# Editing a minibinder against a bacterial lipocalin

The target is an apolipoprotein D and lipocalin family protein from Pontibaca methylaminivorans, or possibly one domain of it.

Target sequence: MRRLLLLALVALAGCSAPFASRGYRDTGAPIGATSRFDAARFAGTYRVVAEFAPDNTRALRRTLRFEQGDGGLVMRDGLRTVPLAVVGPGRLRPAGAGTEQDIWVLWGDADDRTAVLGTPSGAFGMIIERGNGAADRMQAAREILEWYGYDLAHLVWLE

Its binding site includes a loop from A29 to R36, a patch around P89, R91, R93 and W104, and a helical face carrying A140, E143, I144, W147 and Y148. The binder has 68 residues and three helices.

Starting sequence: SPPPTAEELKEAIKEEIEQIKNLLELRERAKKAKGKKARRYEAFEDPDQIDNNIEYLPELIIEYIKAQ

Here is the predicted structure of the unmutated complex.
């Protein structure tokens, strides 16, 4: 169930495109997660303000909630509950079979209001926010995604 | 949840080594960056990113030895 929910999250982001054949980043580019990650500080409720999606995809408003759990975090996305293990600095692995993508925290601002999430395959990427979405932080988040090889032409802003 | 197996720790060690290589490459790219991108990346730079990943590797190795 939970593995299918994680696939559904990624599939919802790319439901009109082949998942494995068209990631949103150049996989030959290097990518790194922030070492400033702290599960207790990261925990909270965020709005998804932008995410990579196929052309003409209707962007859906949603929130992600991260709660501390035993040995890591638990992510809630609507009715889905996904345990996440911390497998390295800023690198989160969903519990279950290996069909699910790791979630890397690529960047977060100093006050843990804005975060950039992605994965080495480029299968997803998003900007999440629990503050006012200040323009400077949004521009920084875009530049971090581009720095890590994401093609911003596929970044869709959510209301 | 159960502690990681020796096989899982072995894979985590390989992943951490690859991450350190990626971070070194990113640092070299940052040295070559010009203009506005160079200033923006320096403002977001995590100065401990490489060192923290290097320090994480012995912790994984110790856990791997314990799991065998």

All structures and outcomes here are computed, so real binding may differ. Each design edits the best binder so far, called the template, and is compared with it. Edited positions always belong to the binder.

## R40->Y

R40, in helix 2, forms a salt bridge with target E143. Can tyrosine replace it? The design scores far below the template and has no reliable pose. A rigid, neutral ring is probably a poor partner for this carboxylate.

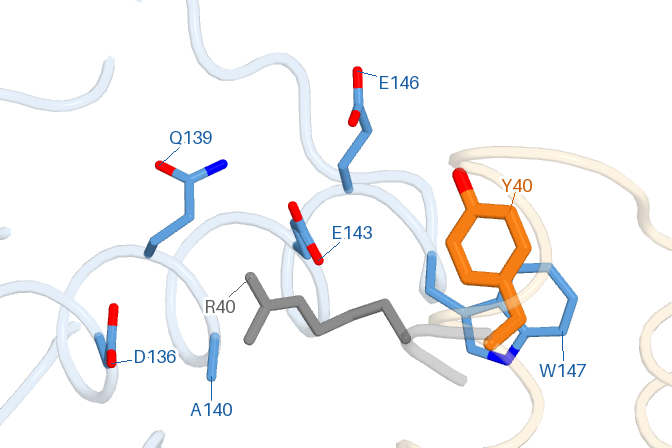
R40->Y overlaid on the template's pose near target E143 and W147, with the old side chain gray, the new one orange and target residues blue. The close-ups each come from a single predicted structure, whose polar contacts are dashed; the text follows the consensus of the predictions, so the two can differ.

## Y41->M

Y41, also in helix 2, packs against target W147 and hydrogen-bonds to it. What does methionine do here? Predicted affinity increases, and M41 enters the template. The packing survives without the hydrogen bond, so a flexible nonpolar chain may simply fit the indole better.

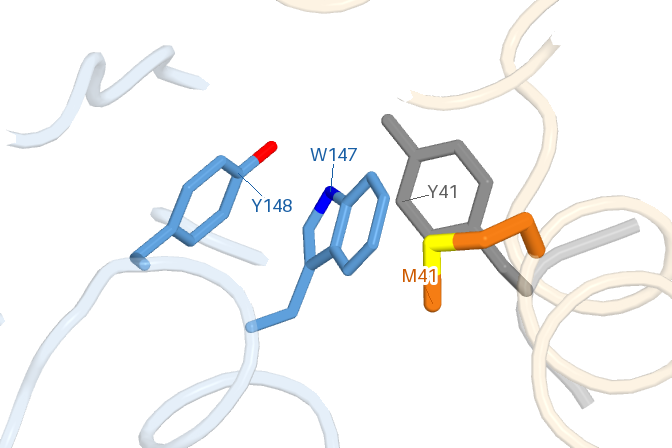
Y41->M with target W147 and Y148.

## D46->N

D46, in the loop after helix 2, hydrogen-bonds to the side chain and backbone of target S35. Does its neutral counterpart serve? The modelled interaction gets weaker. N46 only grazes S35, perhaps because an amide accepts hydrogen bonds less strongly than a carboxylate.

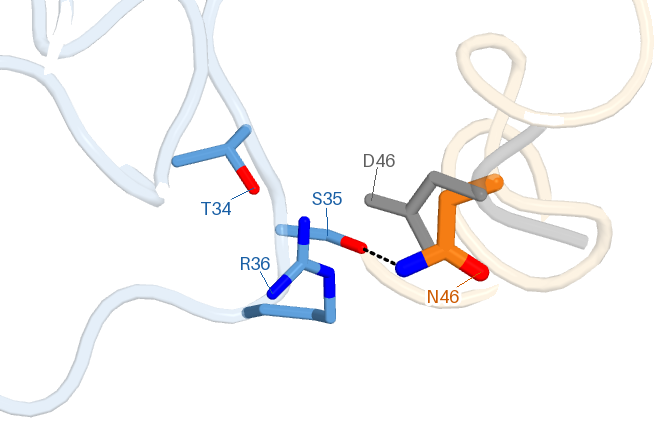
D46->N with target T34, S35 and R36.

## R29->H

R29, in helix 1, rests on target W147 and hydrogen-bonds to its backbone. How does histidine compare? It is disfavored by the calculation. H29 still touches W147 but loses the bond, and its short, stiff side chain may cover the tryptophan less well.

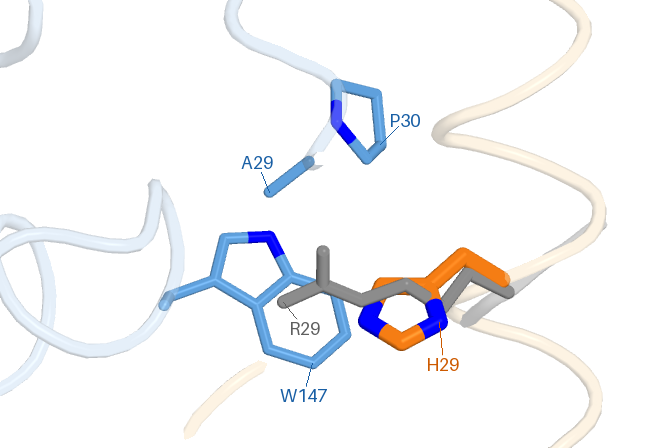
R29->H with target A29, P30 and W147.

## E25->D and R40->L

E25, in helix 1, leans on target P30, while R40 pairs with target E143. What follows from shortening one and making the other nonpolar? The predicted effect is strongly negative. D25 hardly reaches P30, L40 touches E143 without a salt bridge, and binder R29 and D46 lose hydrogen bonds to the target backbone. Losing a polar partner for E143 is a plausible cause, though neither edit is isolated.

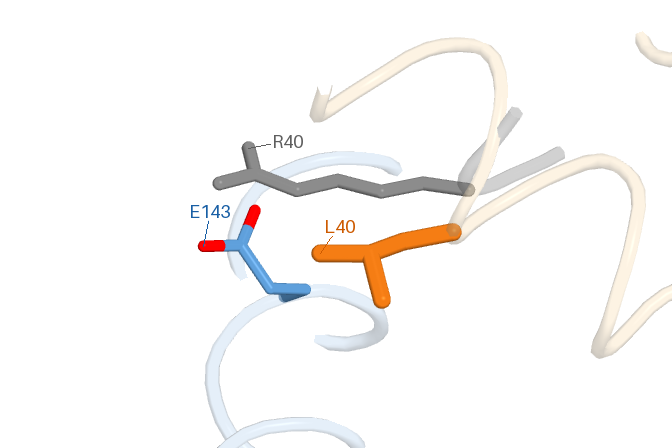
R40->L with target E143.

## N53->Y

N53, in helix 3, sits against target P89. Will an aromatic ring suit that proline? The design scores far below the template, with no dependable pose. Rings often stack well on proline, but there may be too little room here.

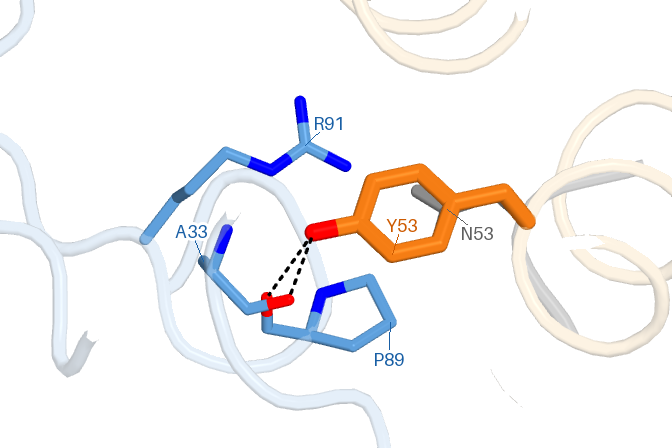
N53->Y overlaid on the template's pose near target A33, P89 and R91.

## F44->S

F44, in helix 2, lies against target A140, E143 and I144. How much does the ring matter? With serine, predicted affinity is about unchanged, and F44 stays. S44 merely brushes target R36, W107 and I144, suggesting that the ring adds less than its contacts imply.

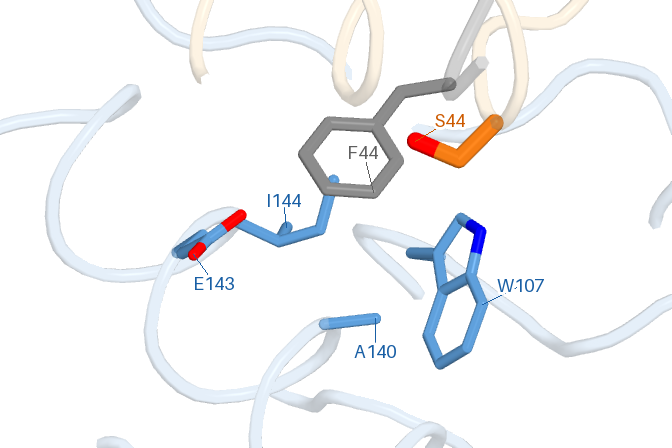
F44->S with target W107, A140, E143 and I144.

## R40->H and F44->M

R40 and F44 both touch target E143, the arginine through a salt bridge. What happens with histidine and methionine? The design scores level with the template and is not adopted. H40 hydrogen-bonds to E143, and M44 packs against target A140 and I144. A hydrogen bond may be enough for E143, although the two edits could mask each other.

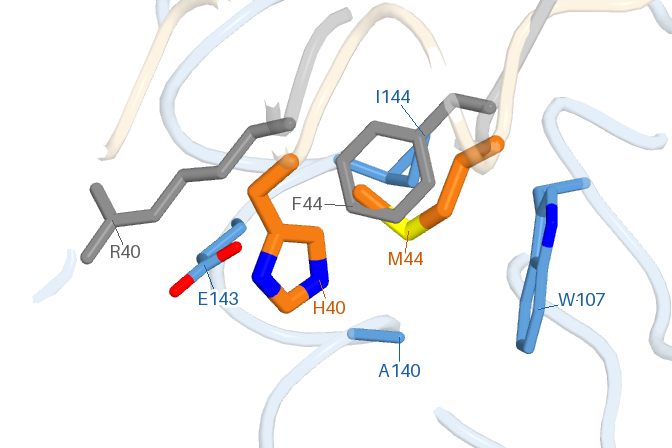
R40->H and F44->M with target W107, A140, E143 and I144.

## E15->R and E16->I

In helix 1, E15 forms a salt bridge with target R93, and E16 with target R91. Can arginine and isoleucine take over? The modelled interaction gets much weaker, and no trustworthy pose emerges. Both acids are gone and a positive charge is introduced near an arginine patch, a likely cause that cannot be divided between the edits.

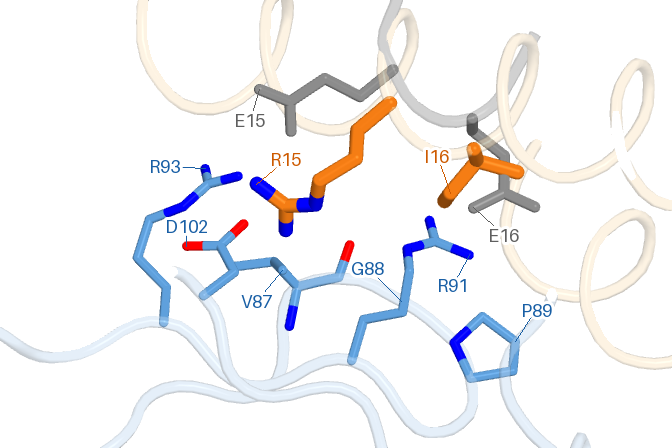
E15->R and E16->I overlaid on the template's pose near target P89, R91 and R93.

## S1->G and D46->F

The terminal S1 skims target D70, and D46 hydrogen-bonds to target S35. How do glycine and phenylalanine fare? The pair is heavily disfavored by the calculation. G1 still skims D70, but F46 lands on target W147 and Y148, and binder R29 loses W147. The ring may pull the binder into a different pose, though it is not tested alone.

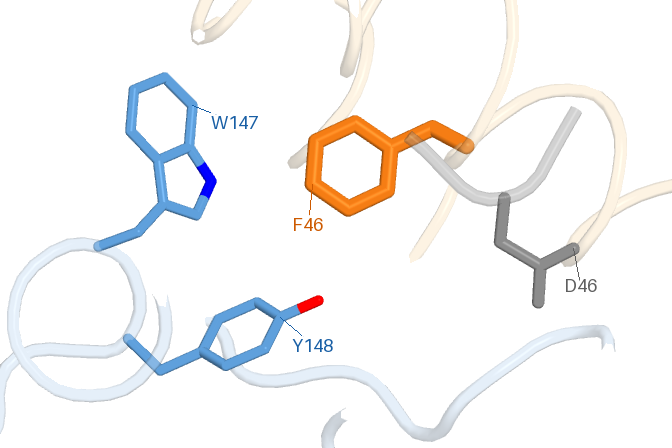
D46->F with target W147 and Y148, the old binder overlaid on the new pose.

## N22->Q

N22, in helix 1, makes only glancing contact with target P30 and I31. What does an extra methylene do? The predicted effect is positive, and Q22 joins the template. It packs against P30 and hydrogen-bonds to the I31 backbone, probably thanks to its longer reach. Binder Q19 also gains a bond to the target A33 backbone while leaving target R91.

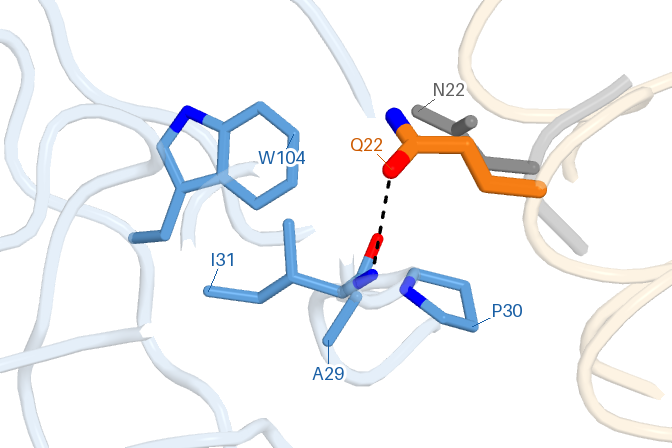
N22->Q with target A29, P30, I31 and W104.

## D46->N with Q22 in place

D46 now touches target R36 as well as bonding to target S35. How does asparagine behave in this template? Predicted affinity hardly moves, and D46 stays. N46 makes no stable contact, and binder Q49 and N53 lose some packing. The contacts do not explain why the earlier penalty disappears.

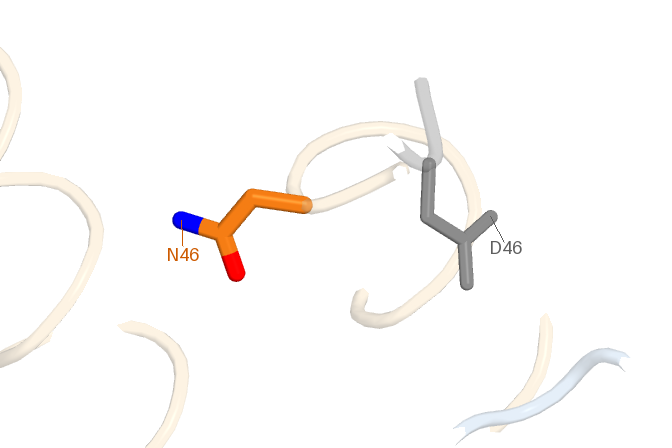
D46->N, with the old binder overlaid on the new pose and no target residue near enough to draw.

## Q49->M

Q49, in helix 3, hydrogen-bonds to the backbone of target A33 and rests on target S35. Is similarly sized methionine a match? Predicted affinity decreases sharply, and the pose becomes uncertain. Methionine has no amide, so it probably leaves the loop's backbone without a needed partner.

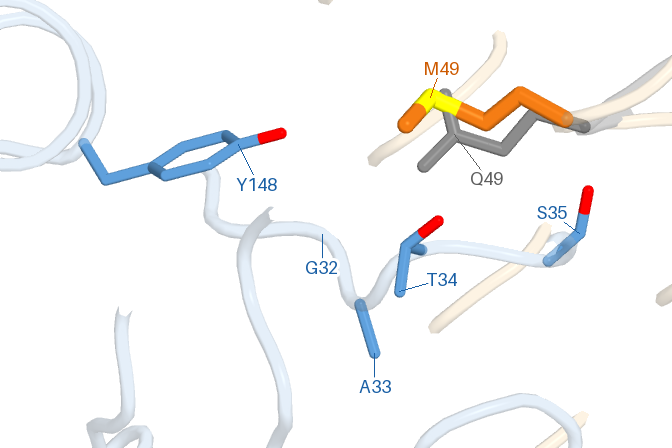
Q49->M overlaid on the template's pose near target A33, T34 and S35.

## F44->D

F44 packs against target E143 and I144 in this template. What does aspartate do there? The modelled interaction gets weaker. D44 loses that packing, though its backbone hydrogen-bonds to target R36 and W107. Since serine is tolerated, the likely trouble is negative charge near E143 and nonpolar I144.

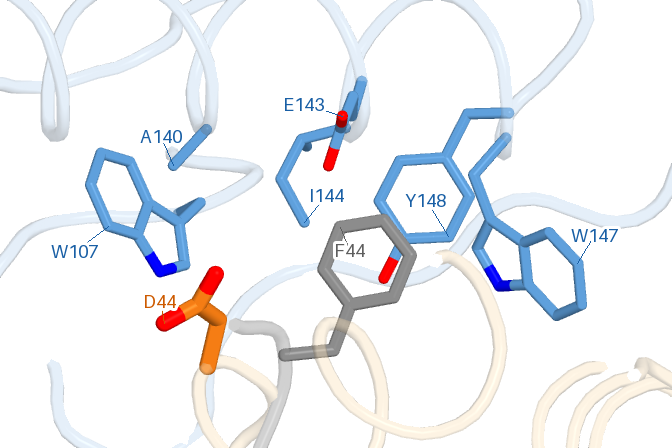
F44->D with target W107, A140, E143 and I144.

## Q22->W and Q49->L

Q22 and Q49 hydrogen-bond to the backbone of target I31 and A33, respectively. Can hydrophobic side chains stand in? The design scores far below the template, with no convincing pose. Neither edit is isolated, but the result fits the methionine design in suggesting that position 49 needs a polar tip.

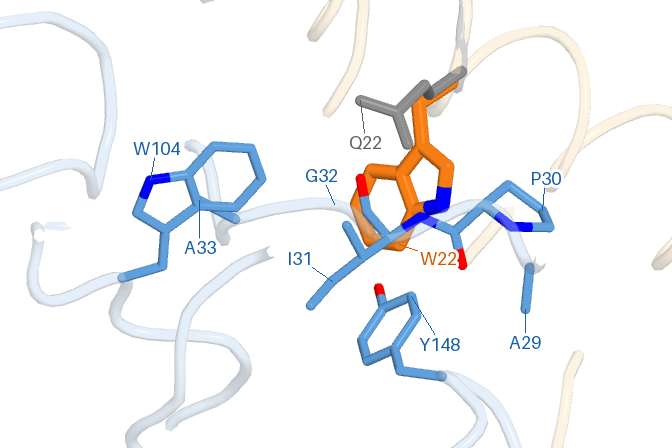
Q22->W overlaid on the template's pose near target P30, I31 and W104.

## Q22->E

Q22 touches target P30 and bonds to the target I31 backbone. Does adding a charge matter? The predicted effect is neutral, and Q22 stays. E22 keeps both interactions, so length and a hydrogen-bonding tip seem to count for more than charge.

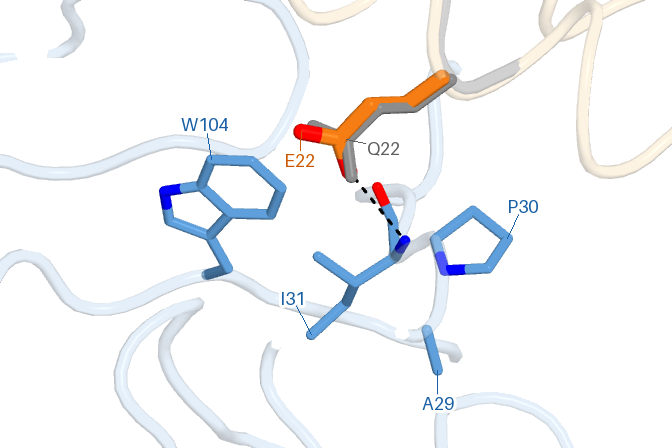
Q22->E with target A29, P30, I31 and W104.

## Q19->E

Q19, in helix 1, hydrogen-bonds to the backbone of target I31 and A33 and packs against target W104. What does the same swap do here? Predicted affinity decreases. E19 keeps A33 and W104 and picks up target R91, but loses the I31 bond. Glutamine can both donate and accept hydrogen bonds, which may be what this spot needs.

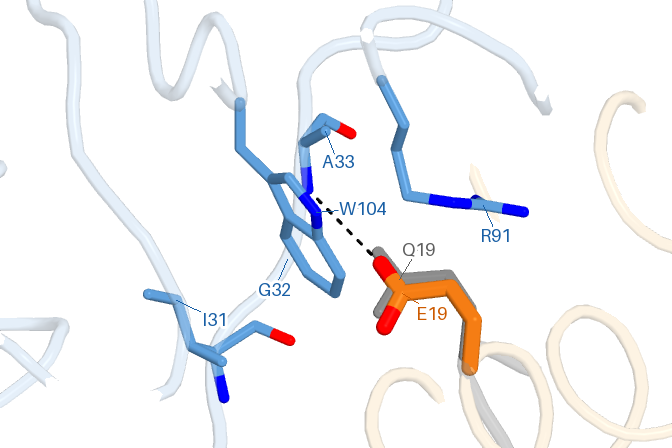
Q19->E with target I31, A33, R91 and W104.

## D46->E

D46 bonds to target S35 and touches target R36. How does a longer acid fare? It is favored by the calculation, and E46 enters the template. It hydrogen-bonds to target T34 and S35 and to the backbone of S35 and R36. The added length probably lets the carboxylate settle against more of the loop.

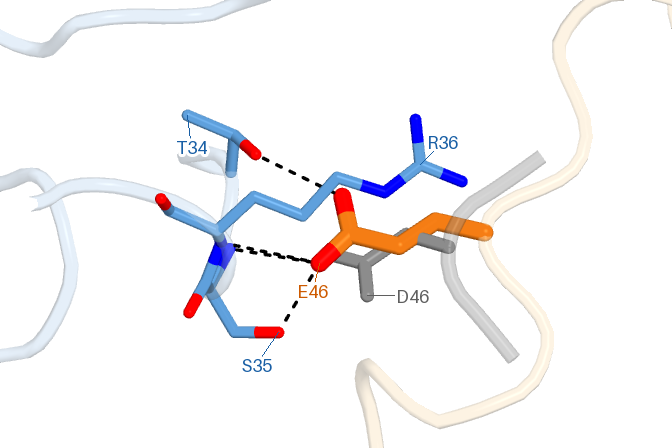
D46->E with target T34, S35 and R36.

## R29->M and F44->L

R29 packs against target W147 and bonds to its backbone, while F44 lies on target A140, E143 and I144. What do methionine and leucine bring? The modelled interaction gets stronger, and both edits are kept. M29 spans target P30 and W147, and L44 sits on A140 and I144. Better nonpolar fit is a reasonable guess, but neither edit can be credited alone. The hydrogen bond from position 29 is evidently dispensable in this combination.

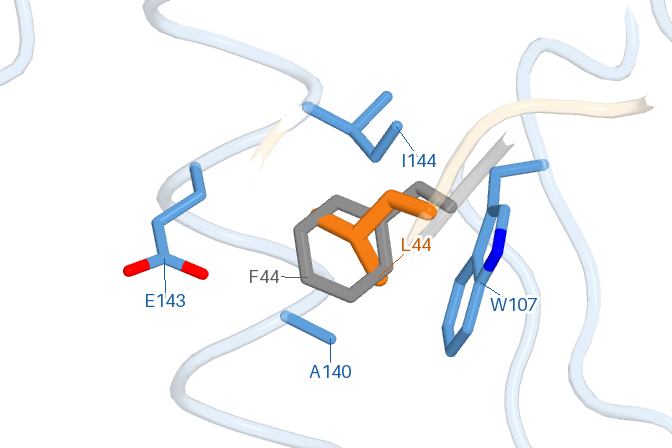
F44->L with target W107, A140, E143 and I144.

## The resulting binder

The best design carries N22->Q, R29->M, Y41->M, F44->L and D46->E. It scores far above the starting binder, and its interface is predicted with confidence.

Final sequence: SPPPTAEELKEAIKEEIEQIKQLLELREMAKKAKGKKARRMEALEEPDQIDNNIEYLPELIIEYIKAQ

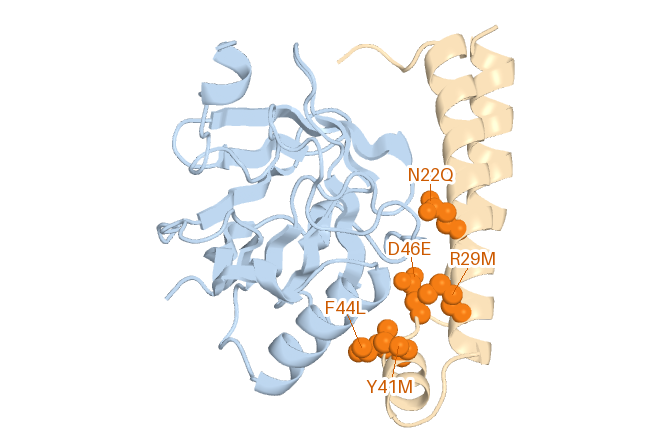
The final complex, with the target pale blue, the binder pale orange and side chains changed from the start as orange spheres.

## What this target wants

Along the target loop from P30 to R36, the predictions favor polar side chains long enough to reach its backbone: glutamine at binder positions 19 and 49, glutamine or glutamate at 22, and glutamate at 46. Around target W147 they favor flexible nonpolar packing, with methionine at 41 and, as part of a paired edit, methionine at 29 with leucine at 44. Position 44 otherwise appears fairly permissive.

The predictions also favor keeping acids at 15 and 16 opposite target R93 and R91, and arginine, or possibly histidine, at 40 opposite target E143. They argue against tyrosine at 40 or 53, histidine at 29, acids at 19 or 44, and hydrophobic replacements at 49 and probably 46.